Q: What is the target?

A: Bacteriophage lambda head decoration protein D, from Betaproteobacteria, possibly just one domain of it.

Q: Here is the target sequence: MTTALLNGRWAYRSFHHAPIVIVDGQVAGTPELAQPWSPPGVLDATTDAGGRVTGTLTFGPGIALKVDGHVRAASETAPASIELVGAGLGSVNRIKGYFVPGSDHVVGTILCVANDLLKLPNGTVGPFVLHPQKAA

And the starting helical minibinder: DEFLRFFARKLYDKFKEFKKENPGEDVIEKFLEYLNPSEEAEEILEKILEVLNGDDPDDEEEVDEKIKEAIEKVQ

A model of the two together, with the target as the first chain:
């Protein structure tokens, strides 16, 4: 059922690296991040009949992002996908991924558009994974 | 929890900057508006910020203890 694809509680994990710096067409370096990986997180999400996703991505007490976006249905050439914005605590992040055929995982990338609180470089990016959690 | 301490330290550093630009008794309320948390997260963050508000020590060990105190309030 397409409209229920990103519903309920999902375990979240991601890893990040700073954007590559290019000068005169050549790679000049990539700064190292002080905290390149997320702690374990939980996405609590609701997807409506039109594919609109709303929810909260939580990493600890008081550490949460508001999530809003869409699930796109599978086609002949691509699996079902998600496109979300996670915002809050001085940050804006773009989350884009695909439901992996034959599994219950979503994989993709999270892109930090801005993070003033943690002072992450704009363009900090890396892979994420989501997998369903059962209700306690 | 290493991440919670990392986050709380970044929150503290930003809060210190924010207090310089927004002096007054309502600084916690204004900072929470900047953070724009959910209602549930707001209550937790307010407790953290109440511990973090006050004298800002220069000694890193005293800062670390202040951060630990704030975290204990919400665990």
């Amino acid at each position: 059922m397409t409209t229920a694809l990103l519903n309920g509680r999902w375990a979240y994990r991601s890893f990040h690296h700073a954007p590559i710096v290019i000068v005169d067409g050549q790679v000049a370096g990539t700064p190292e991040l002080a905290q390149p990986w997320s702690p374990p997180g939980v996405l609590d999400a609701t997807t409506d009949a039109g594919g609109r996703v709303t929810g909260t991505l939580t990493f600890g007490p008081g550490i949460a992002l508001k999530v809003d976006g869409h699930v796109r249905a599978a086609s002949e050439t691509a699996p079902a996908s998600i496109e979300l914005v996670g915002a809050g605590l001085g940050s804006v992040n773009r989350i884009k991924g695909y439901f992996v055929p034959g599994s219950d995982h979503v994989v993709g990338t999270i892109l930090c558009v801005a993070n003033d609180l943690l002072k992450l470089p704009n363009g900090t990016v890396g892979p994420f994974v989501l997998h369903p959690q059962k209700a306690a | 929890d290493e991440f919670l301490r990392f986050f709380a330290r970044k929150l503290y550093d930003k809060f210190k900057e924010f207090k310089k630009e927004n002096p007054g008794e309502d600084v916690i309320e204004k900072f929470l508006e900047y953070l724009n948390p959910s209602e549930e997260a707001e209550e937790i963050l307010e407790k953290i910020l109440e511990v973090l508000n006050g004298d800002d020590p220069d000694d890193e060990e005293e800062v670390d203890e202040k951060i630990k105190e704030a975290i204990e309030k919400v665990q």

Where is the site?

A: It spans the target's strand and loop residues from Thr56 to Lys66, plus loops around Pro39, Leu89 and Asp116 to Lys119. All structures and binding effects here are computed predictions, not laboratory measurements.

Q: The baseline is the best design so far. Binder loop residue Ser38 grazes target Lys66, and Ala41 in helix 3 rests on target Gly62. With S38D and A41L, is the predicted binder stronger or weaker?

A: Much weaker, with no reliable pose. Leucine may crowd the glycine, or aspartate may be unwelcome; the pair cannot be separated.

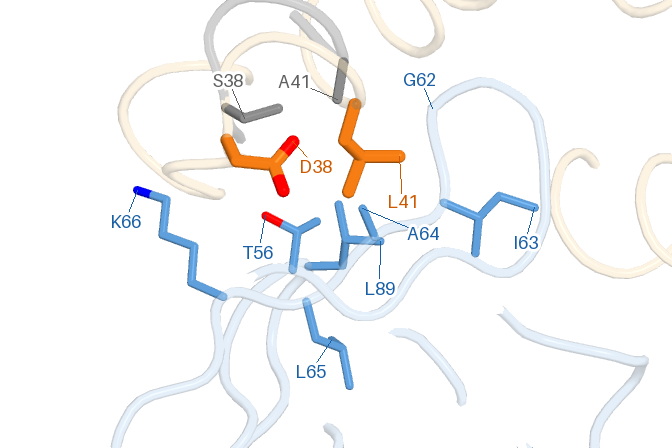
S38D and A41L laid onto the baseline's pose near target Gly62 and Lys66, with old side chains gray, new ones orange and target residues blue. In every panel, a dashed line is a polar contact in that particular model; the text goes by what most predictions agree on, which may be fewer bonds.

Q: True or false: S38V alone, at that same light contact, strengthens predicted binding.

A: True, greatly. Val38 nestles against target Thr56 and Lys66, probably because its branched hydrocarbon covers their nonpolar parts better than serine can. This becomes the baseline.

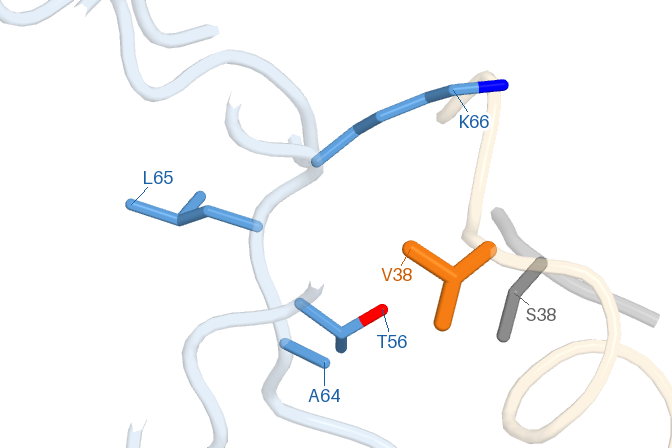
S38V beside target Thr56 and Lys66.

Q: Binder Phe7 in helix 1 touches target Ile63, Leu89 and Leu117; Ile44 in helix 3 touches target Pro61 and Gly62. What do F7L and I44L do to predicted affinity?

A: They reduce it sharply, leaving the placement uncertain. Both stay hydrophobic, which suggests that shape matters at one or both positions.

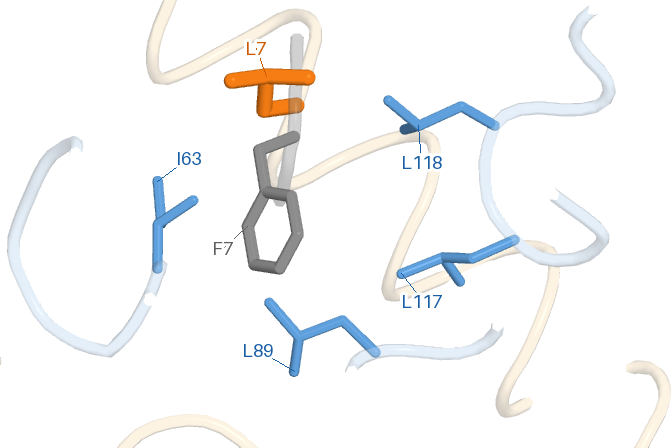
F7L laid onto the baseline's pose near target Ile63, Leu89 and Leu117.

Q: Binder Leu35 in helix 2 meets target Leu89 through side-chain contact and a backbone hydrogen bond; Leu45 lies against target Gly62. True or false: L35Q with L45M weakens predicted binding.

A: True, severely, and no dependable pose emerges. Polar glutamine may suit Leu89 poorly, though methionine could also be responsible.

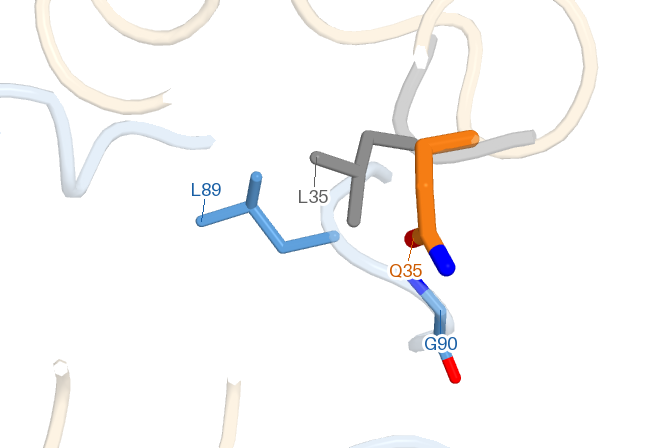
L35Q laid onto the baseline's pose near target Leu89 and Gly90.

Q: Binder Tyr34 hydrogen-bonds to target Asp116, and Val74 in helix 4 skims target Pro61. Is the Y34M, V74I variant predicted to be stronger or weaker?

A: Weaker. Ile74 reaches Pro61 and binder Val38 adds target Leu65, but Met34 makes no lasting contact. Losing the tyrosine hydroxyl plausibly outweighs those gains.

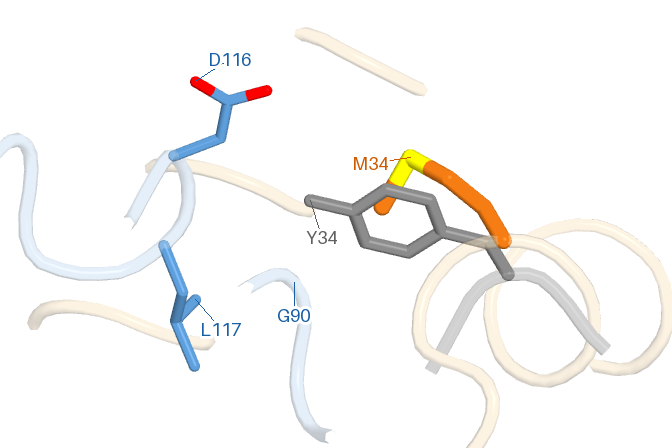
Y34M near target Gly90, Asp116 and Leu117.

Q: Binder Lys14 in helix 1 forms a salt bridge with target Asp116 and leans on target Leu117. True or false: K14Q improves predicted binding.

A: False; it gets far weaker. Gln14 keeps Leu117 and hydrogen-bonds to the Asp116 backbone, but the salt bridge goes, as does binder Tyr34's hydrogen bond. The positive charge seems to help organize this polar cluster.

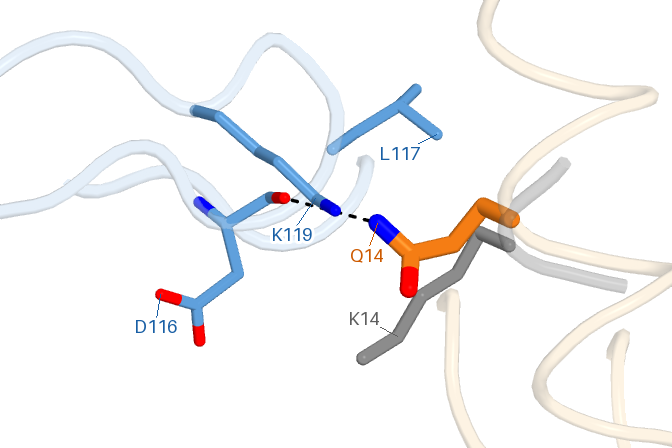
K14Q beside target Asp116, Leu117 and Lys119.

Q: Binder Val38 covers target Thr56 and Lys66, while Ile44 covers target Pro61 and Gly62. What do V38Y and I44V do to computed affinity?

A: They cut it heavily, and the docking becomes uncertain. Tyrosine may be too bulky, valine too short, or both.

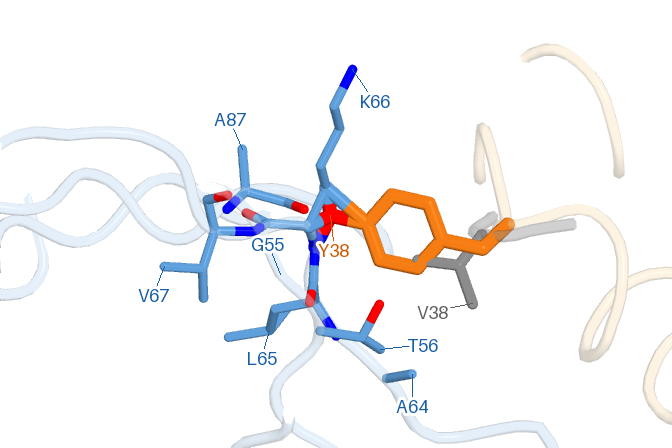
V38Y near target Thr56, Ala64 and Lys66.

Q: Binder Phe3 in helix 1 contacts target Gln35, Pro39 and Ile63. True or false: F3L makes a weaker binder in the model.

A: True, much weaker. Leu3 keeps Pro39 and Ile63 and trades Gln35 for target Phe59, while binder Ile44 loses target Gly62. A flat ring probably fills this space better.

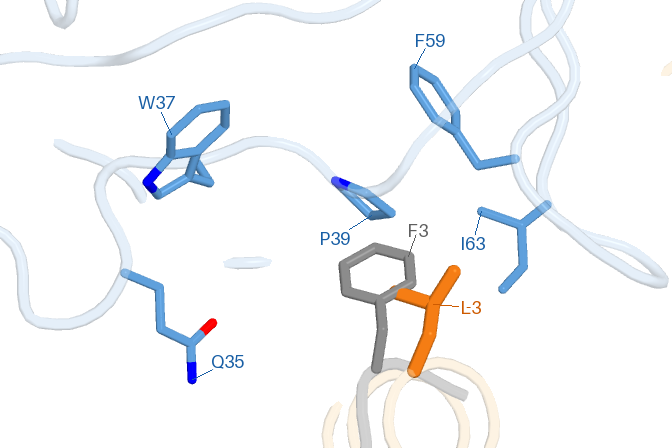
F3L among target Gln35, Pro39, Phe59 and Ile63.

Q: Binder Phe6 touches target Gln35 and Leu118, and Val38 touches target Thr56 and Lys66. Do F6N and V38M give a stronger or weaker predicted binder?

A: A far weaker one, without a trustworthy pose. Asparagine gives up a nonpolar ring and methionine replaces a compact branch with a flexible chain; either could be costly.

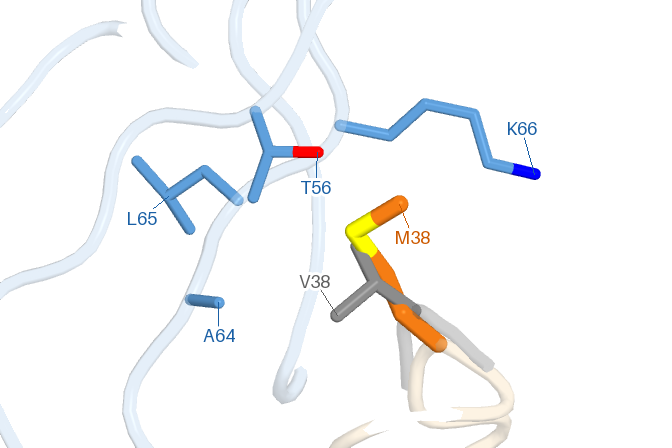
V38M near target Thr56, Ala64 and Lys66.

Q: Binder Phe3 and Phe7 share target Ile63, with Phe3 also reaching Gln35 and Pro39, and Phe7 Leu89 and Leu117. True or false: F3V with F7I strengthens predicted binding.

A: False; it falls steeply. Val3 retains only Pro39, and Ile7 touches Ile63 and target Leu118. Binder Leu4, Lys10 and Val38 gain contacts, but apparently cannot replace two rings.

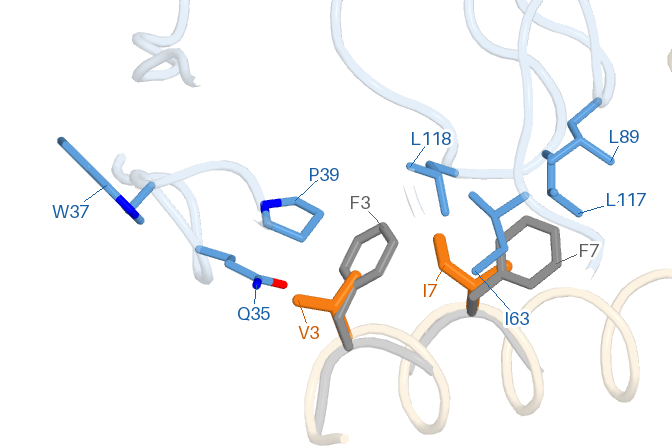
F3V and F7I near target Pro39, Ile63, Leu89 and Leu118.

Q: Binder Lys10 lies against target Leu118, and Ile48 in helix 3 has no steady partner on the target. What do K10A and I48Y do to predicted affinity?

A: They raise it, and both enter the baseline. Tyr48 hydrogen-bonds to the backbone of target Pro61, Ala10 just brushes target Leu117 and Leu118, and binder Phe6 gains target Ala34. The new bond may help, as may removing a charge beside leucines; neither is isolated.

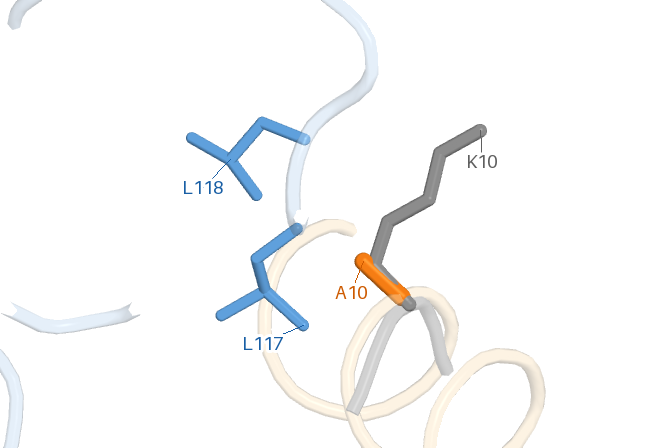
K10A beside target Leu117 and Leu118.

Q: Binder Phe7 spans target Ile63, Leu89 and Leu117, and Val74 meets target Pro61. True or false: F7L with V74L weakens modelled binding.

A: True, greatly, with no settled pose. F7L recurs from another weak variant, casting suspicion on the lost ring, though V74L may contribute.

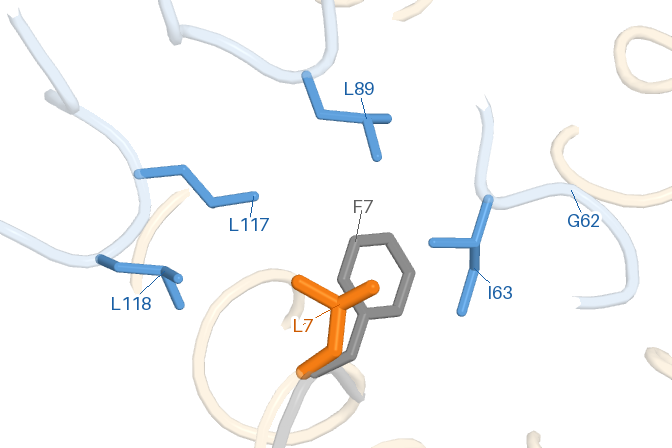
F7L near target Ile63, Leu89 and Leu117.

Q: Neither binder Ala8 in helix 1 nor Lys47 in helix 3 steadily touches the target. Is the A8L, K47T variant predicted to be stronger or weaker?

A: Stronger, so both are kept. Neither new residue holds a target contact, but binder Leu4 and Tyr48 now press against target Pro61. The helices may settle differently; direct contacts do not explain it.

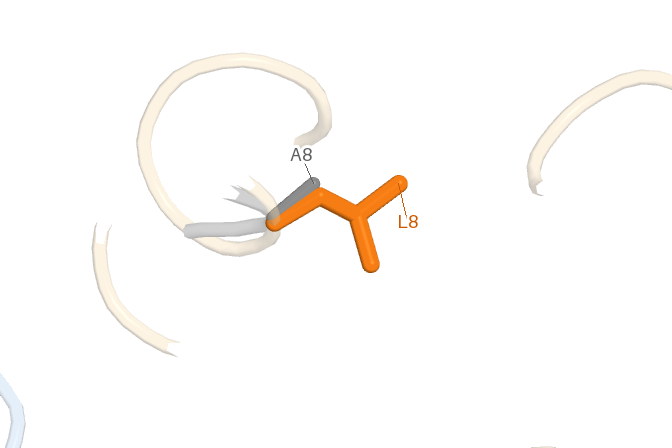
A8L, with no target residue close enough to draw.

Q: Binder Glu17 forms a salt bridge with target Lys119, and loop residue Pro37 grazes target Lys66. True or false: E17D with P37D improves predicted binding.

A: False; it weakens greatly. Neither aspartate engages the target, and binder Leu4 loses target Pro61. Asp17 is probably too short for the bridge, and losing proline may loosen the loop.

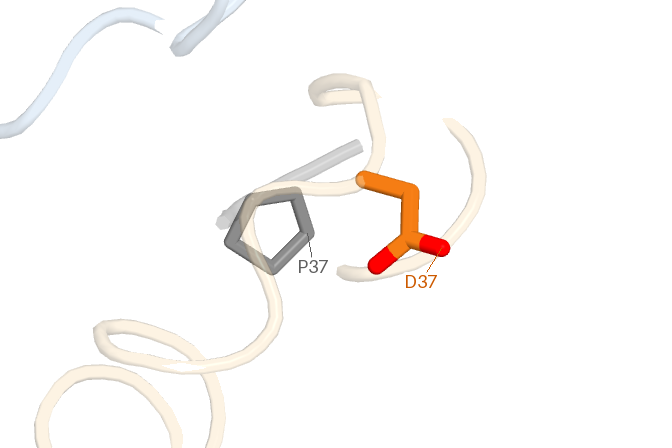
P37D, with no target residue close enough to draw.

Q: Binder Tyr34 rests on target Gly90 and bonds to Asp116, while Phe7 bridges target Ile63, Leu89 and Leu117. What do F7L and Y34L do to expected affinity?

A: They lower it greatly. Leu34 disengages, Leu7 reaches only Ile63 and target Leu118, and binder Phe3 swaps Ile63 for target Gln35. Leucines seem to lack the reach of these rings.

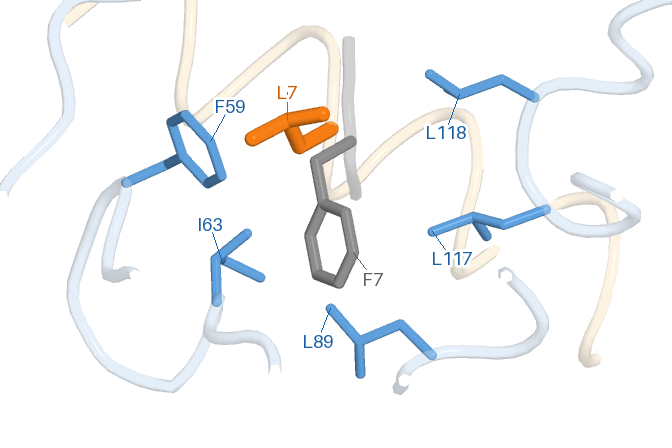
F7L among target Ile63, Leu89, Leu117 and Leu118.

Q: Binder Glu17 pairs with target Lys119, and Tyr34 with target Gly90 and Asp116. True or false: E17P with Y34I weakens predicted binding.

A: True. Both new residues lose touch. Binder Phe3 gains target Gln35, but Leu4 and Leu11 lose contacts and Lys14 loses its salt bridge, perhaps because proline disturbs helix 1. The contacts do not explain why this drop is milder than with E17D and P37D.

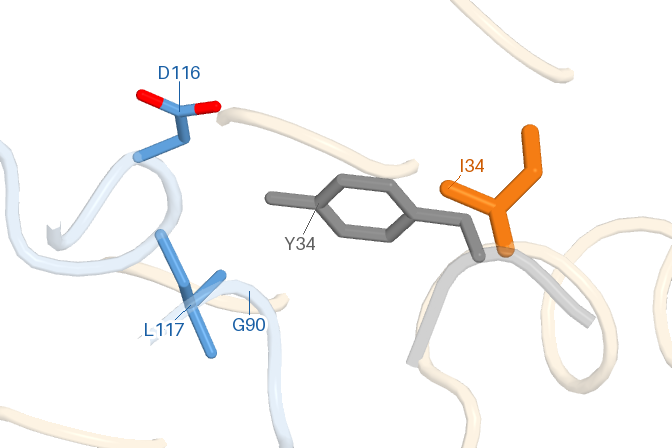
Y34I near target Gly90, Asp116 and Leu117.

Q: Binder Phe3 sits on target Pro39 and Ile63, and Ile44 on target Pro61 and Gly62. Do F3D and I44R make the predicted binder stronger or weaker?

A: Much weaker. Asp3 hydrogen-bonds to target Gln35 and keeps Pro39 but loses Ile63, while Arg44 retains both partners. Binder Leu4 gains a contact; Phe6 and Val38 each lose one. Charges likely suit these nonpolar surfaces poorly.

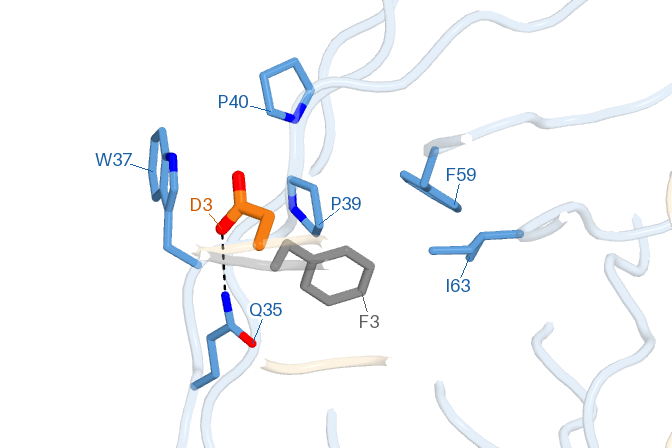
F3D near target Gln35, Pro39 and Ile63.

Q: Binder Phe6 contacts target Gln35 and Leu118, and Ala10 skims target Leu117 and Leu118. True or false: F6H with A10I strengthens computed binding.

A: False; it drops sharply. Ile10 meets both leucines, but His6 has no steady contact. Histidine may be too polar, or isoleucine may crowd the site.

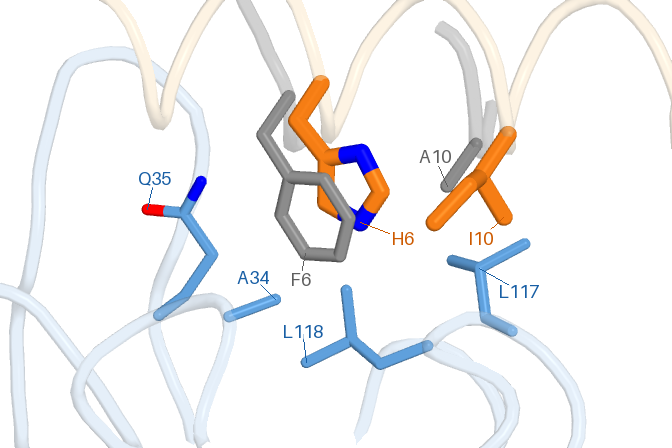
F6H and A10I near target Gln35, Leu117 and Leu118.

Q: Which design is best overall?

A: The one carrying A8L, K10A, S38V, K47T and I48Y, predicted to bind far better than the start, with a confidently modelled interface.

Its sequence is: DEFLRFFLRALYDKFKEFKKENPGEDVIEKFLEYLNPVEEAEEILETYLEVLNGDDPDDEEEVDEKIKEAIEKVQ

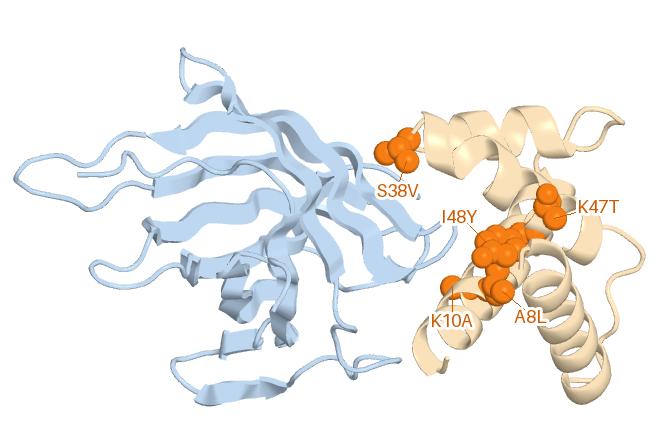
The final complex, with the target pale blue, the binder pale orange and side chains that differ from the start as orange spheres.

Q: What does this target want from a binder?

A: The predictions favor phenylalanines at binder positions 3, 6 and 7, covering target Pro39, Ile63, Leu89, Leu117 and Leu118. They favor Lys14 and Tyr34 facing target Asp116, Glu17 facing target Lys119, and Leu35 against target Leu89. Compact, nonpolar Val38 suits target Thr56 and Lys66, while binder Ala41, Ile44, Leu45 and Tyr48 surround target Pro61 and Gly62, the tyrosine adding a hydrogen bond to the backbone.

They disfavor shrinking the rings, placing charges on nonpolar patches, removing partners of target Asp116 and enlarging binder position 38. The evidence is clearest for Phe3, Lys14 and valine over serine at 38, each examined alone; the rest comes from paired mutations.